Side-chain substitutions in a minibinder against a CheW-like protein

The surface this binder covered was a largely hydrophobic patch of loops, strands and a little helix, bordered by an arginine-bearing stretch near the C-terminus. It belonged to a CheW-like domain-containing protein from Pseudomonadota, and the binder was a helical minibinder of 69 residues. All structures and binding outcomes here were computed, and none came from an experiment.

Target sequence: MNEQRTNLTSRQRLHEYQAMLARRLQEARAKSATEGFLGVQIGEHHWLLSLTETGEVLDYQPPARVPLTQPWYLGLVNARGNLLGVIDFGLFCGEAPTGSGSGAKIVVLSKDPQRACAIVVPRVAGLRSLSDLQPAEATAEVGRPWLGRAWSDAQGTQWRELDVRQLLADPAFLQVGRSRT

Starting binder sequence: SEKEKLIKAFKKAAKNKDEKAIKEAYMKLMEYIPDKLTIATITKIAQIMKNAKSAEEMVSKIVKLIKKL

The two are predicted to dock like this:
Amino acid sequence: MNEQRTNLTSRQRLHEYQAMLARRLQEARAKSATEGFLGVQIGEHHWLLSLTETGEVLDYQPPARVPLTQPWYLGLVNARGNLLGVIDFGLFCGEAPTGSGSGAKIVVLSKDPQRACAIVVPRVAGLRSLSDLQPAEATAEVGRPWLGRAWSDAQGTQWRELDVRQLLADPAFLQVGRSRT
Amino acid sequence: SEKEKLIKAFKKAAKNKDEKAIKEAYMKLMEYIPDKLTIATITKIAQIMKNAKSAEEMVSKIVKLIKKL
Repeated sequence: MNEQRTNLTSRQRLHEYQAMLARRLQEARAKSATEGFLGVQIGEHHWLLSLTETGEVLDYQPPARVPLTQPWYLGLVNARGNLLGVIDFGLFCGEAPTGSGSGAKIVVLSKDPQRACAIVVPRVAGLRSLSDLQPAEATAEVGRPWLGRAWSDAQGTQWRELDVRQLLADPAFLQVGRSRT
Repeated sequence: SEKEKLIKAFKKAAKNKDEKAIKEAYMKLMEYIPDKLTIATITKIAQIMKNAKSAEEMVSKIVKLIKKL
């Protein structure tokens, strides 16, 4: 029996990984609507994004810069005819600028078209379920109402929920304009 | 008011079809209202710029949006 083997370039292997991840995310949302998370690393932290509250995960596109906006507001992308504001969430939090290397993603924060914005995610760590996590001590921080529950996994990684509803209600995040002065 | 003066300059630039003056007037107006420039507002302005069929239409719609802020 002849087997057909496909020789994959690095670009083809990345594309297959991205396609597999997208399929798994779609399946996980169908199965774990209330307790499933996308795990991501942004800056020095590991974040959990609720699958029920977040929108699509898109391949990274370089945003078109908008003048007179904060440095962490990267600009606009056109996602299937819809304009989407893209934020460097790590930079918003005071970390170094987020890289956009191979495998970077743009995660849409809301299914509401009135709140069409997304964050850059340099690395997706995969899907997480609450059954694989243990509660950890949660420390609130002044000015960061979007810090949600804290968890640890079996490897000792500390995860923090990003409460996207609170983020999208936070004036510090929403207010992207700046003066030239 | 200063806001009204900036809006008048913006409309005049559009009527004159002066692309440089339109850009300059837009930038001055946005600098005047930075605390009202939200993610949603910038997206709406960009959609107007993408879809408008003339400078006058674009500026009229942007001004309507800004006046509601």

In the starting model, binder Met27 and Glu31 in helix 2 lay against target Leu68. The following binder loop made backbone hydrogen bonds from Leu37 to target Val176 and Gly177, and binder Ile39 and Ile42 in helix 3 sat on the hydrophobic patch. Each variant was made from, and compared with, the best design so far, called the working design.

1. Binder Ile42, which rested on target Val66, Tyr73 and Val176, was changed to Val. The predicted effect on binding was about neutral, and the starting design was kept. Valine still reached Val66 and Tyr73 but not Val176, suggesting that this last contact was dispensable.

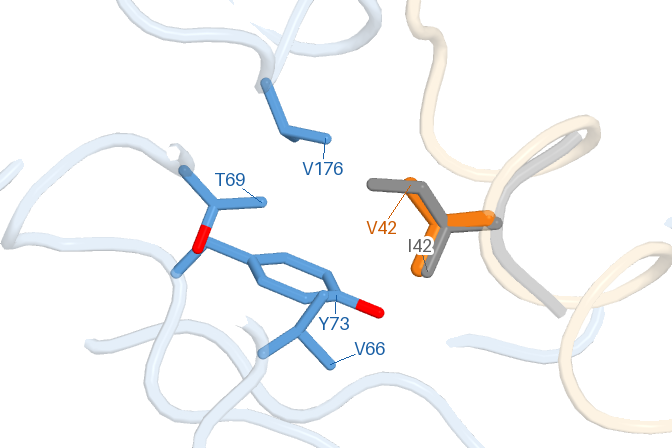
Binder Ile42 to Val near target Val66, Tyr73 and Val176, with the old side chain gray, the new one orange and target residues blue. The close-ups each come from a single predicted structure, whose polar contacts are dashed; the discussion ignores those that don't recur across predictions.

2. Binder Glu31 to Gln altered a residue that touched target Leu68 and formed a salt bridge with target Arg180. Predicted affinity went down, so Glu31 stayed. Glutamine kept Leu68 but lost Arg180, and binder Ile42 came off target Val176. The two side chains are similar in size, so the missing charge was the likely cause.

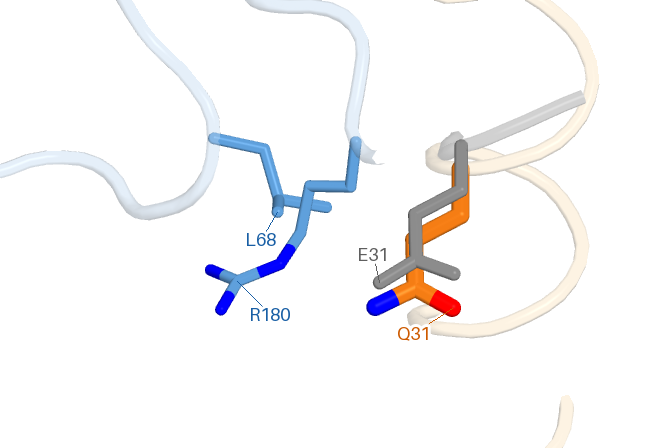
Binder Glu31 to Gln, with target Leu68 and Arg180.

3. Binder Asp35, a loop residue that only grazed target Gln175, was lengthened to Glu. In terms of modelled binding, the variant was inferior to the working design and was dropped. Glutamate brushed target Gln175 and Ser179, contacts too faint to explain the decline.

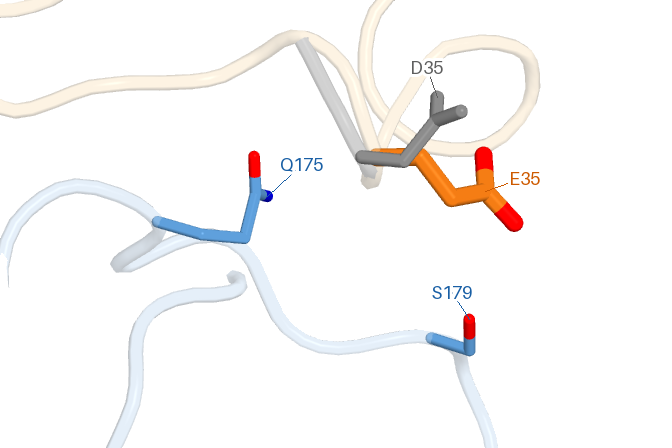
Binder Asp35 to Glu, with target Gln175 and Ser179.

4. Binder Asp35 to Ala removed the carboxylate from that same position beside target Gln175. Afterward the binder was expected to hold on more loosely, and Asp35 remained. Alanine had no lasting contact with the target. With so little contact to lose, aspartate may have mattered through the shape or charge of the loop.

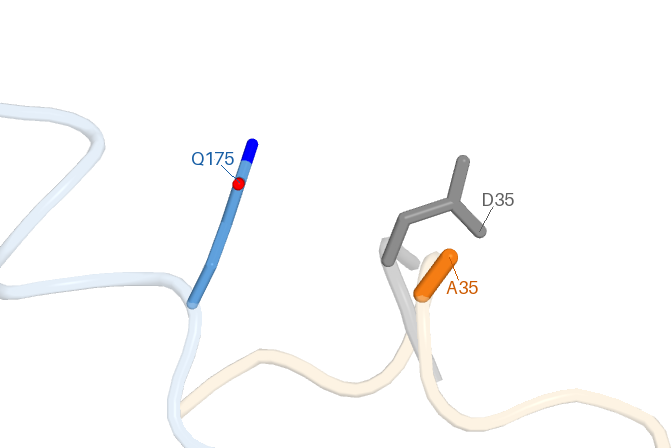
Binder Asp35 to Ala, with target Gln175.

5. Binder Pro34 to Met and Ile39 to Met were made together. The loop proline had leaned on target Arg178, while the isoleucine had touched target Tyr73, Cys117, Phe173, Leu174 and Val176. The computed effect on binding was favorable, and this variant became the working design. Met39 traded side-chain contact with Tyr73 and Leu174 for target Ile87, keeping its backbone hydrogen bond to Leu174. Met34 lay against target Arg180, which gained a salt bridge with binder Asp35 and lost its packing with binder Glu31. Flexible, unbranched methionine may have reached further into the hydrophobic patch, but neither substitution could be credited alone.

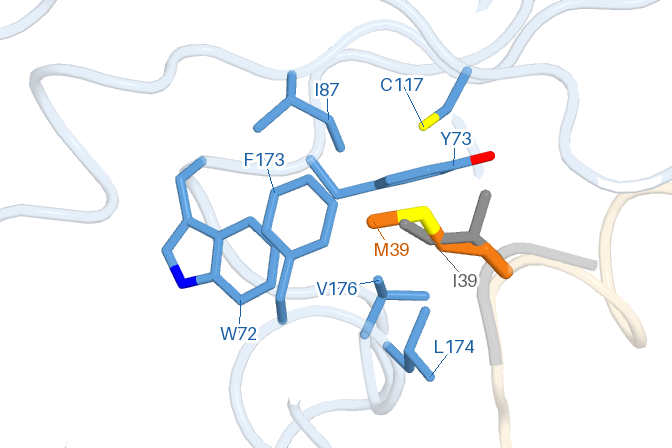
Binder Ile39 to Met, with target Tyr73, Ile87, Cys117, Phe173, Leu174 and Val176.

6. Binder Leu37 to Val was combined with Met39 to Ile. Leu37 had been paired through its backbone with target Val176 and Gly177, and Met39 had touched target Ile87, Cys117, Phe173 and Val176. Predicted affinity fell, and neither substitution was kept. Val37 added a backbone hydrogen bond to target Gln175, but Ile39 missed Ile87 and Cys117, and binder Asp35 lost its salt bridge. That fitted a benefit from methionine's reach, though a β-branched valine in the loop could also have contributed.

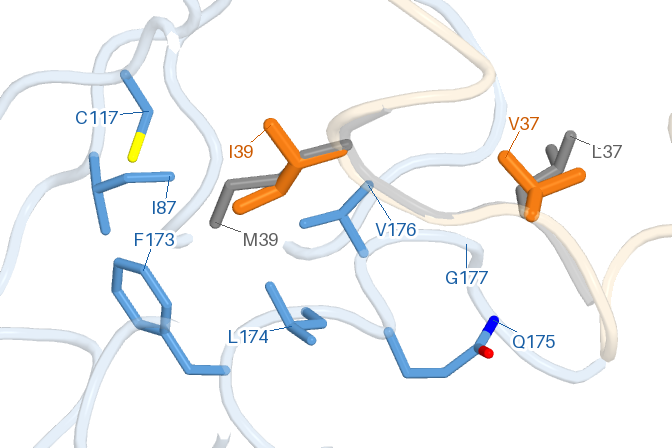
Binder Met39 to Ile and Leu37 to Val, with target Ile87, Cys117 and Phe173 through Gly177.

7. Binder Asp35, now salt-bridged to target Arg180, was changed to Pro. As a binder, the variant was predicted to be inferior, and it was set aside. Proline made a backbone hydrogen bond to target Gln175 and touched target Arg178 and Ser179, while binder Glu31 took over the bridge. However, binder Met27 left target Pro67 and Leu68, and binder Met34 left Arg180. The rigid ring probably shifted the interface at a cost the new contacts did not repay.

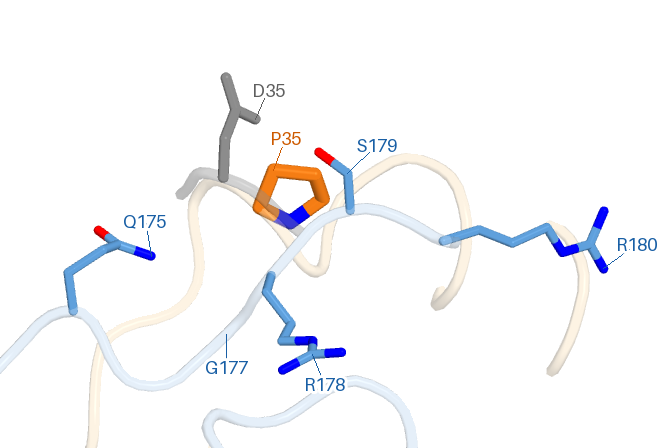
Binder Asp35 to Pro, with target Gln175, Arg178, Ser179 and Arg180.

8. Binder Thr38 to Val was paired with Lys50 to Glu. Thr38, at the end of the loop, had skimmed target Leu174, Gln175 and Val176, and Lys50 in helix 3 had just reached target Asn78 and Gly81. After these substitutions the modelled grip was far looser, and both were discarded. Val38 settled against target Leu174 and Glu50 against target Leu83, so the contacts did not explain the loss. Either the missing hydroxyl or the reversed charge could have been responsible.

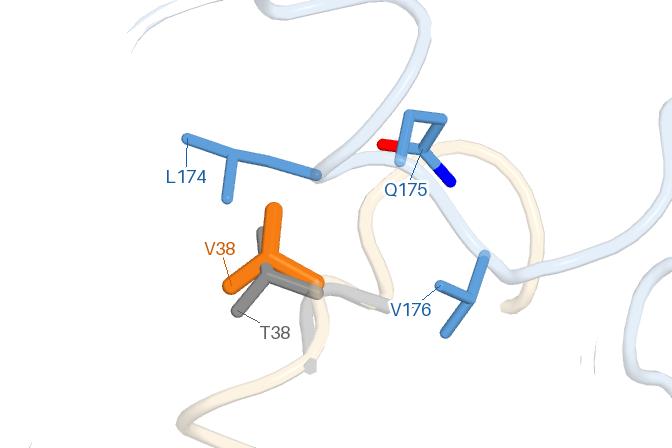
Binder Thr38 to Val, with target Leu174, Gln175 and Val176.

9. Binder Ala46 in helix 3, lightly touching target Leu76 and Leu83, became Ser. The predicted effect on binding was unfavorable, so alanine stayed. Serine made the same faint contacts. A hydroxyl may have been poorly suited to two leucine neighbors, and serine also favors a helix less than alanine does.

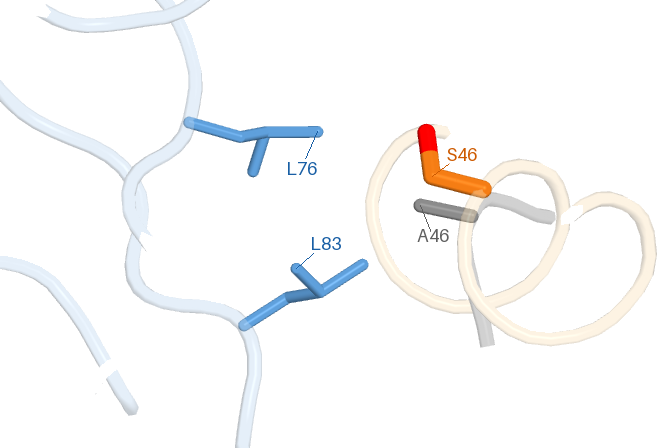
Binder Ala46 to Ser, with target Leu76 and Leu83.

10. Binder Thr38, in glancing contact with target Leu174 through Val176, was changed to Ile. Predicted affinity dropped sharply, and Thr38 was retained. Isoleucine gained packing against Leu174, so lost contact was an unlikely cause. Threonine directly before a helix often caps it, accepting a hydrogen bond from an exposed backbone amide. Losing such a cap on helix 3 would account for both this result and the one with valine.

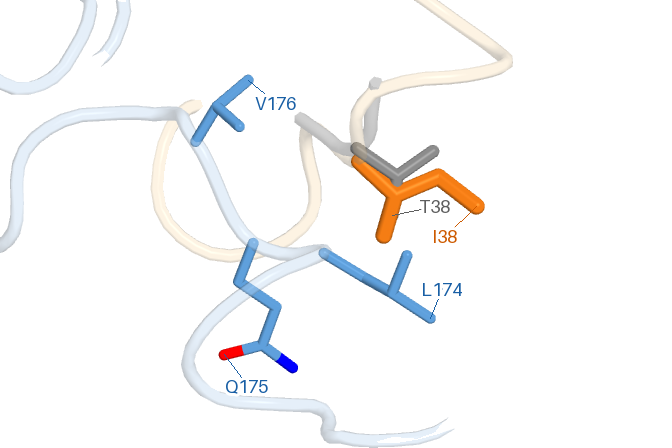
Binder Thr38 to Ile, with target Leu174, Gln175 and Val176.

11. Binder Asp35 to Glu came up again, this time with the aspartate lying against target Arg180 and salt-bridged to it. For binding the target, the variant was computed to be inferior and was not adopted. Glutamate touched and hydrogen-bonded to target Ser179 instead. The extra methylene apparently put the same charge in a less useful place.

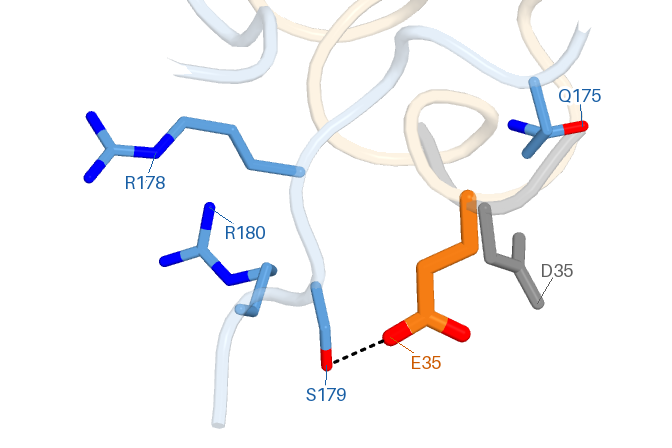
Binder Asp35 to Glu, with target Gln175, Arg178, Ser179 and Arg180.

12. Binder Ile42 to Ala shortened the side chain that met target Val66, Tyr73 and Val176. The binder was then predicted to hold on far more loosely, and the working design stood. No reliable bound arrangement emerged, leaving no contacts to interpret. A lone methyl group was probably too small to cover this hydrophobic spot.

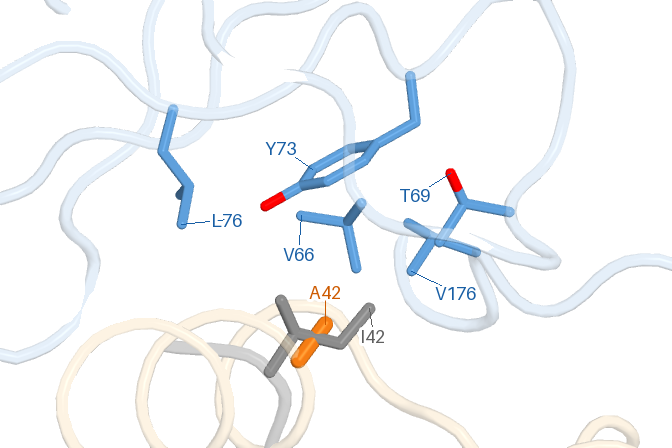
Binder Ile42 to Ala, with target Val66, Tyr73, Leu76 and Val176.

13. Binder Thr38 to His and Met39 to Lys changed the residue skimming target Leu174 and its neighbor seated among target Ile87, Cys117, Phe173 and Val176. The computed effect on binding was strongly unfavorable, and neither was carried forward. The variant could not be placed on the target with confidence. Burying a lysine charge and losing the proposed cap were both plausible causes.

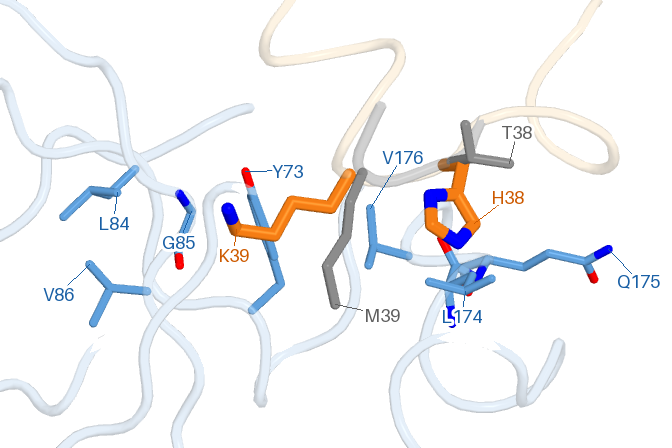
Binder Met39 to Lys and Thr38 to His, laid onto the earlier design's pose, with target Tyr73, Leu84, Val86, Leu174 and Val176.

14. Binder Asp35 to Glu was combined with Met39 to Tyr, changing the partner of target Arg180 and the side chain against target Ile87, Cys117, Phe173 and Val176. Predicted affinity went down steeply, and the pair was rejected. The binding mode was again uncertain. A rigid aromatic ring may not have fitted where methionine did, although the glutamate had already been unfavorable alone.

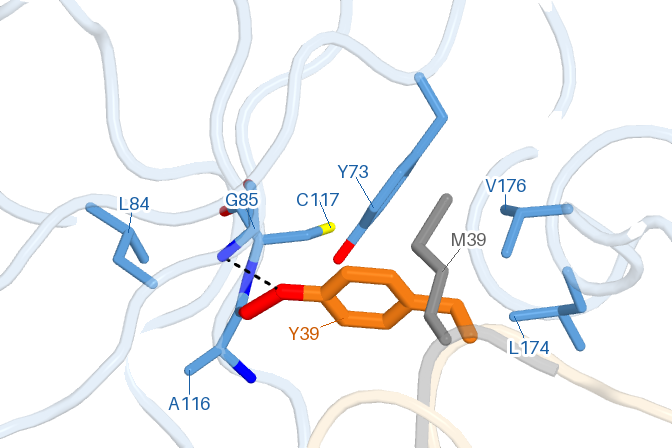
Binder Met39 to Tyr, with target Tyr73, Leu84, Cys117, Leu174 and Val176.

15. Binder Thr38, at the edge of target Leu174, and binder Met39, in the patch around target Phe173, were both changed to Leu. In modelled binding this variant was far inferior, so the working design was unchanged. Leu39 reproduced methionine's contacts and Leu38 lay on Leu174. Elsewhere, binder Met27 lost target Pro67, and the salt bridge to target Arg180 passed from binder Asp35 to Glu31. Given variant 10, losing threonine was a likely contributor, though Leu39 was not tested alone.

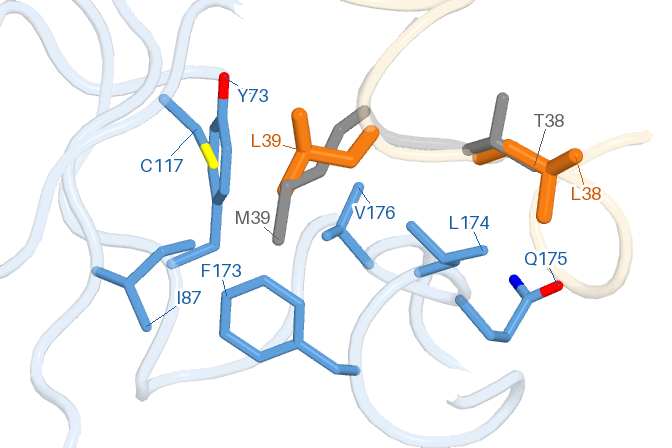
Binder Met39 to Leu and Thr38 to Leu, with target Ile87, Cys117, Phe173, Leu174 and Val176.

16. Binder Ile42, still on target Val66, Tyr73 and Val176, was changed to Val, now alongside Met34 and Met39. After this substitution the binder was predicted to hold on more tightly, and it became the working design. Valine kept Val66 and Tyr73 and gave up Val176, exactly as in variant 1, so its contacts did not explain the different outcome. Perhaps the smaller side chain fitted better beside Met39, one helical turn away.

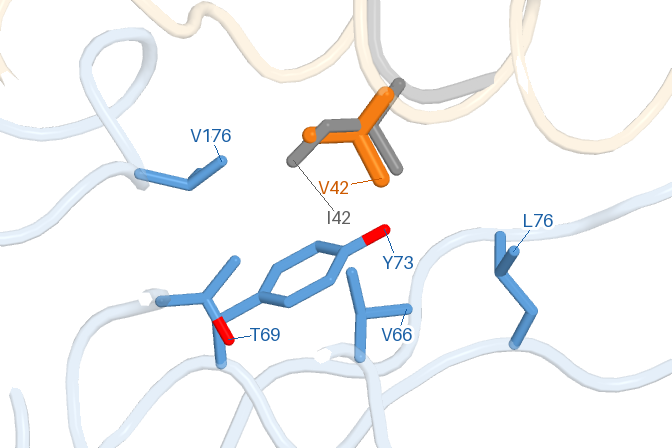
Binder Ile42 to Val, with target Val66, Tyr73, Leu76 and Val176.

17. Binder Glu19 to Pro in helix 2 and Ala40 to Gly in helix 3 changed two residues with no persistent target contact. The predicted effect on binding was essentially nil, and neither was kept. Both new residues also stayed clear of the target, which probably explained the tolerance, although binder Val42 picked up target Val176.

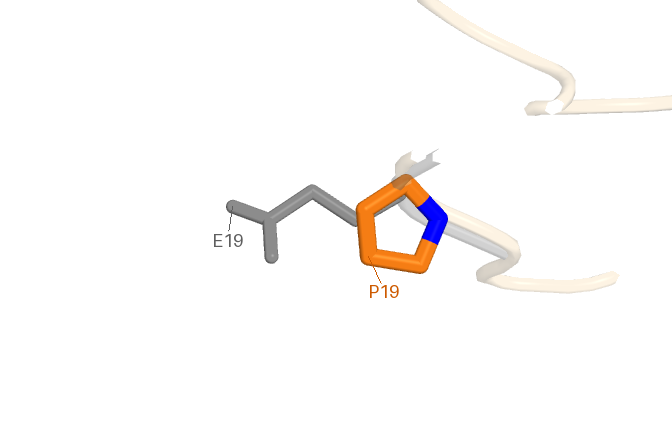
Binder Glu19 to Pro, with no target residue near enough to be drawn.

18. Binder Asp35 to Glu was paired with Ala40 to Gly. The aspartate had been bridged to target Arg180, while the alanine had no regular target partner. Predicted affinity stayed about the same, and the working design was retained. This time glutamate kept the salt bridge, touched target Ser179 and made hydrogen bonds with target Gln175 and the Arg180 backbone. The preserved bridge may explain the contrast with variant 11, but Gly40 and Val42 both differed from that case.

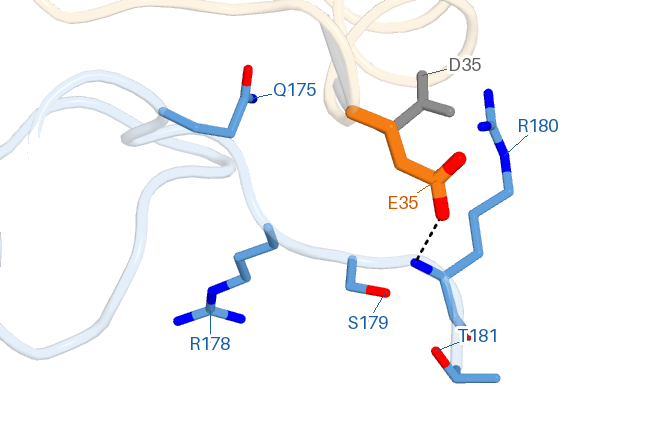
Binder Asp35 to Glu, with target Gln175 and Arg178 through Thr181.

The best design overall was variant 16, carrying Pro34 to Met, Ile39 to Met and Ile42 to Val. It was predicted to bind far better than the start, with a confidently modelled interface.

Final binder sequence: SEKEKLIKAFKKAAKNKDEKAIKEAYMKLMEYIMDKLTMATVTKIAQIMKNAKSAEEMVSKIVKLIKKL

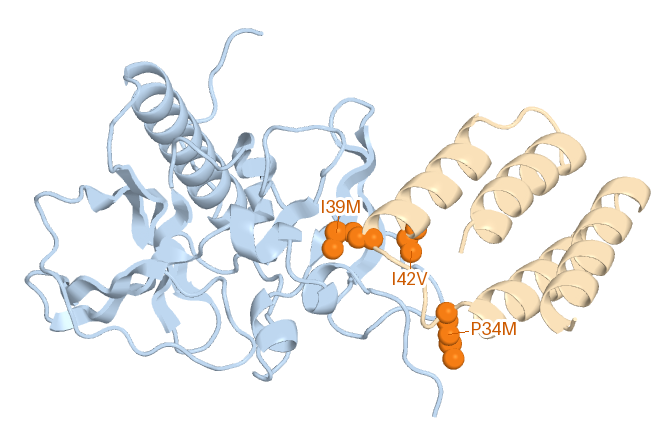
The whole final complex, with the target pale blue, the binder pale orange and the side chains that differ from the start as orange spheres.

The predictions favored a closely fitted hydrophobic center. Binder Met39 lay against target Ile87, Cys117, Phe173 and Val176, and binder position 42 needed a medium aliphatic side chain on target Val66 and Tyr73, with valine ahead of isoleucine only once both new methionines were present. Around them, binder Met27, Glu31 and Met34 covered target Leu68, and the backbones of binder Leu37 and Met39 bonded to target Leu174, Val176 and Gly177.

At the polar edge, the predictions favored acidic side chains near target Arg180, with Glu over Gln at binder position 31 and Asp the most dependable choice at 35. They also favored keeping binder Thr38 despite its slight contact, since every variant replacing it fared far worse. The binder substitutions to avoid were Ala at 42, Ser at 46, and Pro or Ala at 35. Charged or aromatic residues at 39 also looked risky, though they were only tried alongside other substitutions.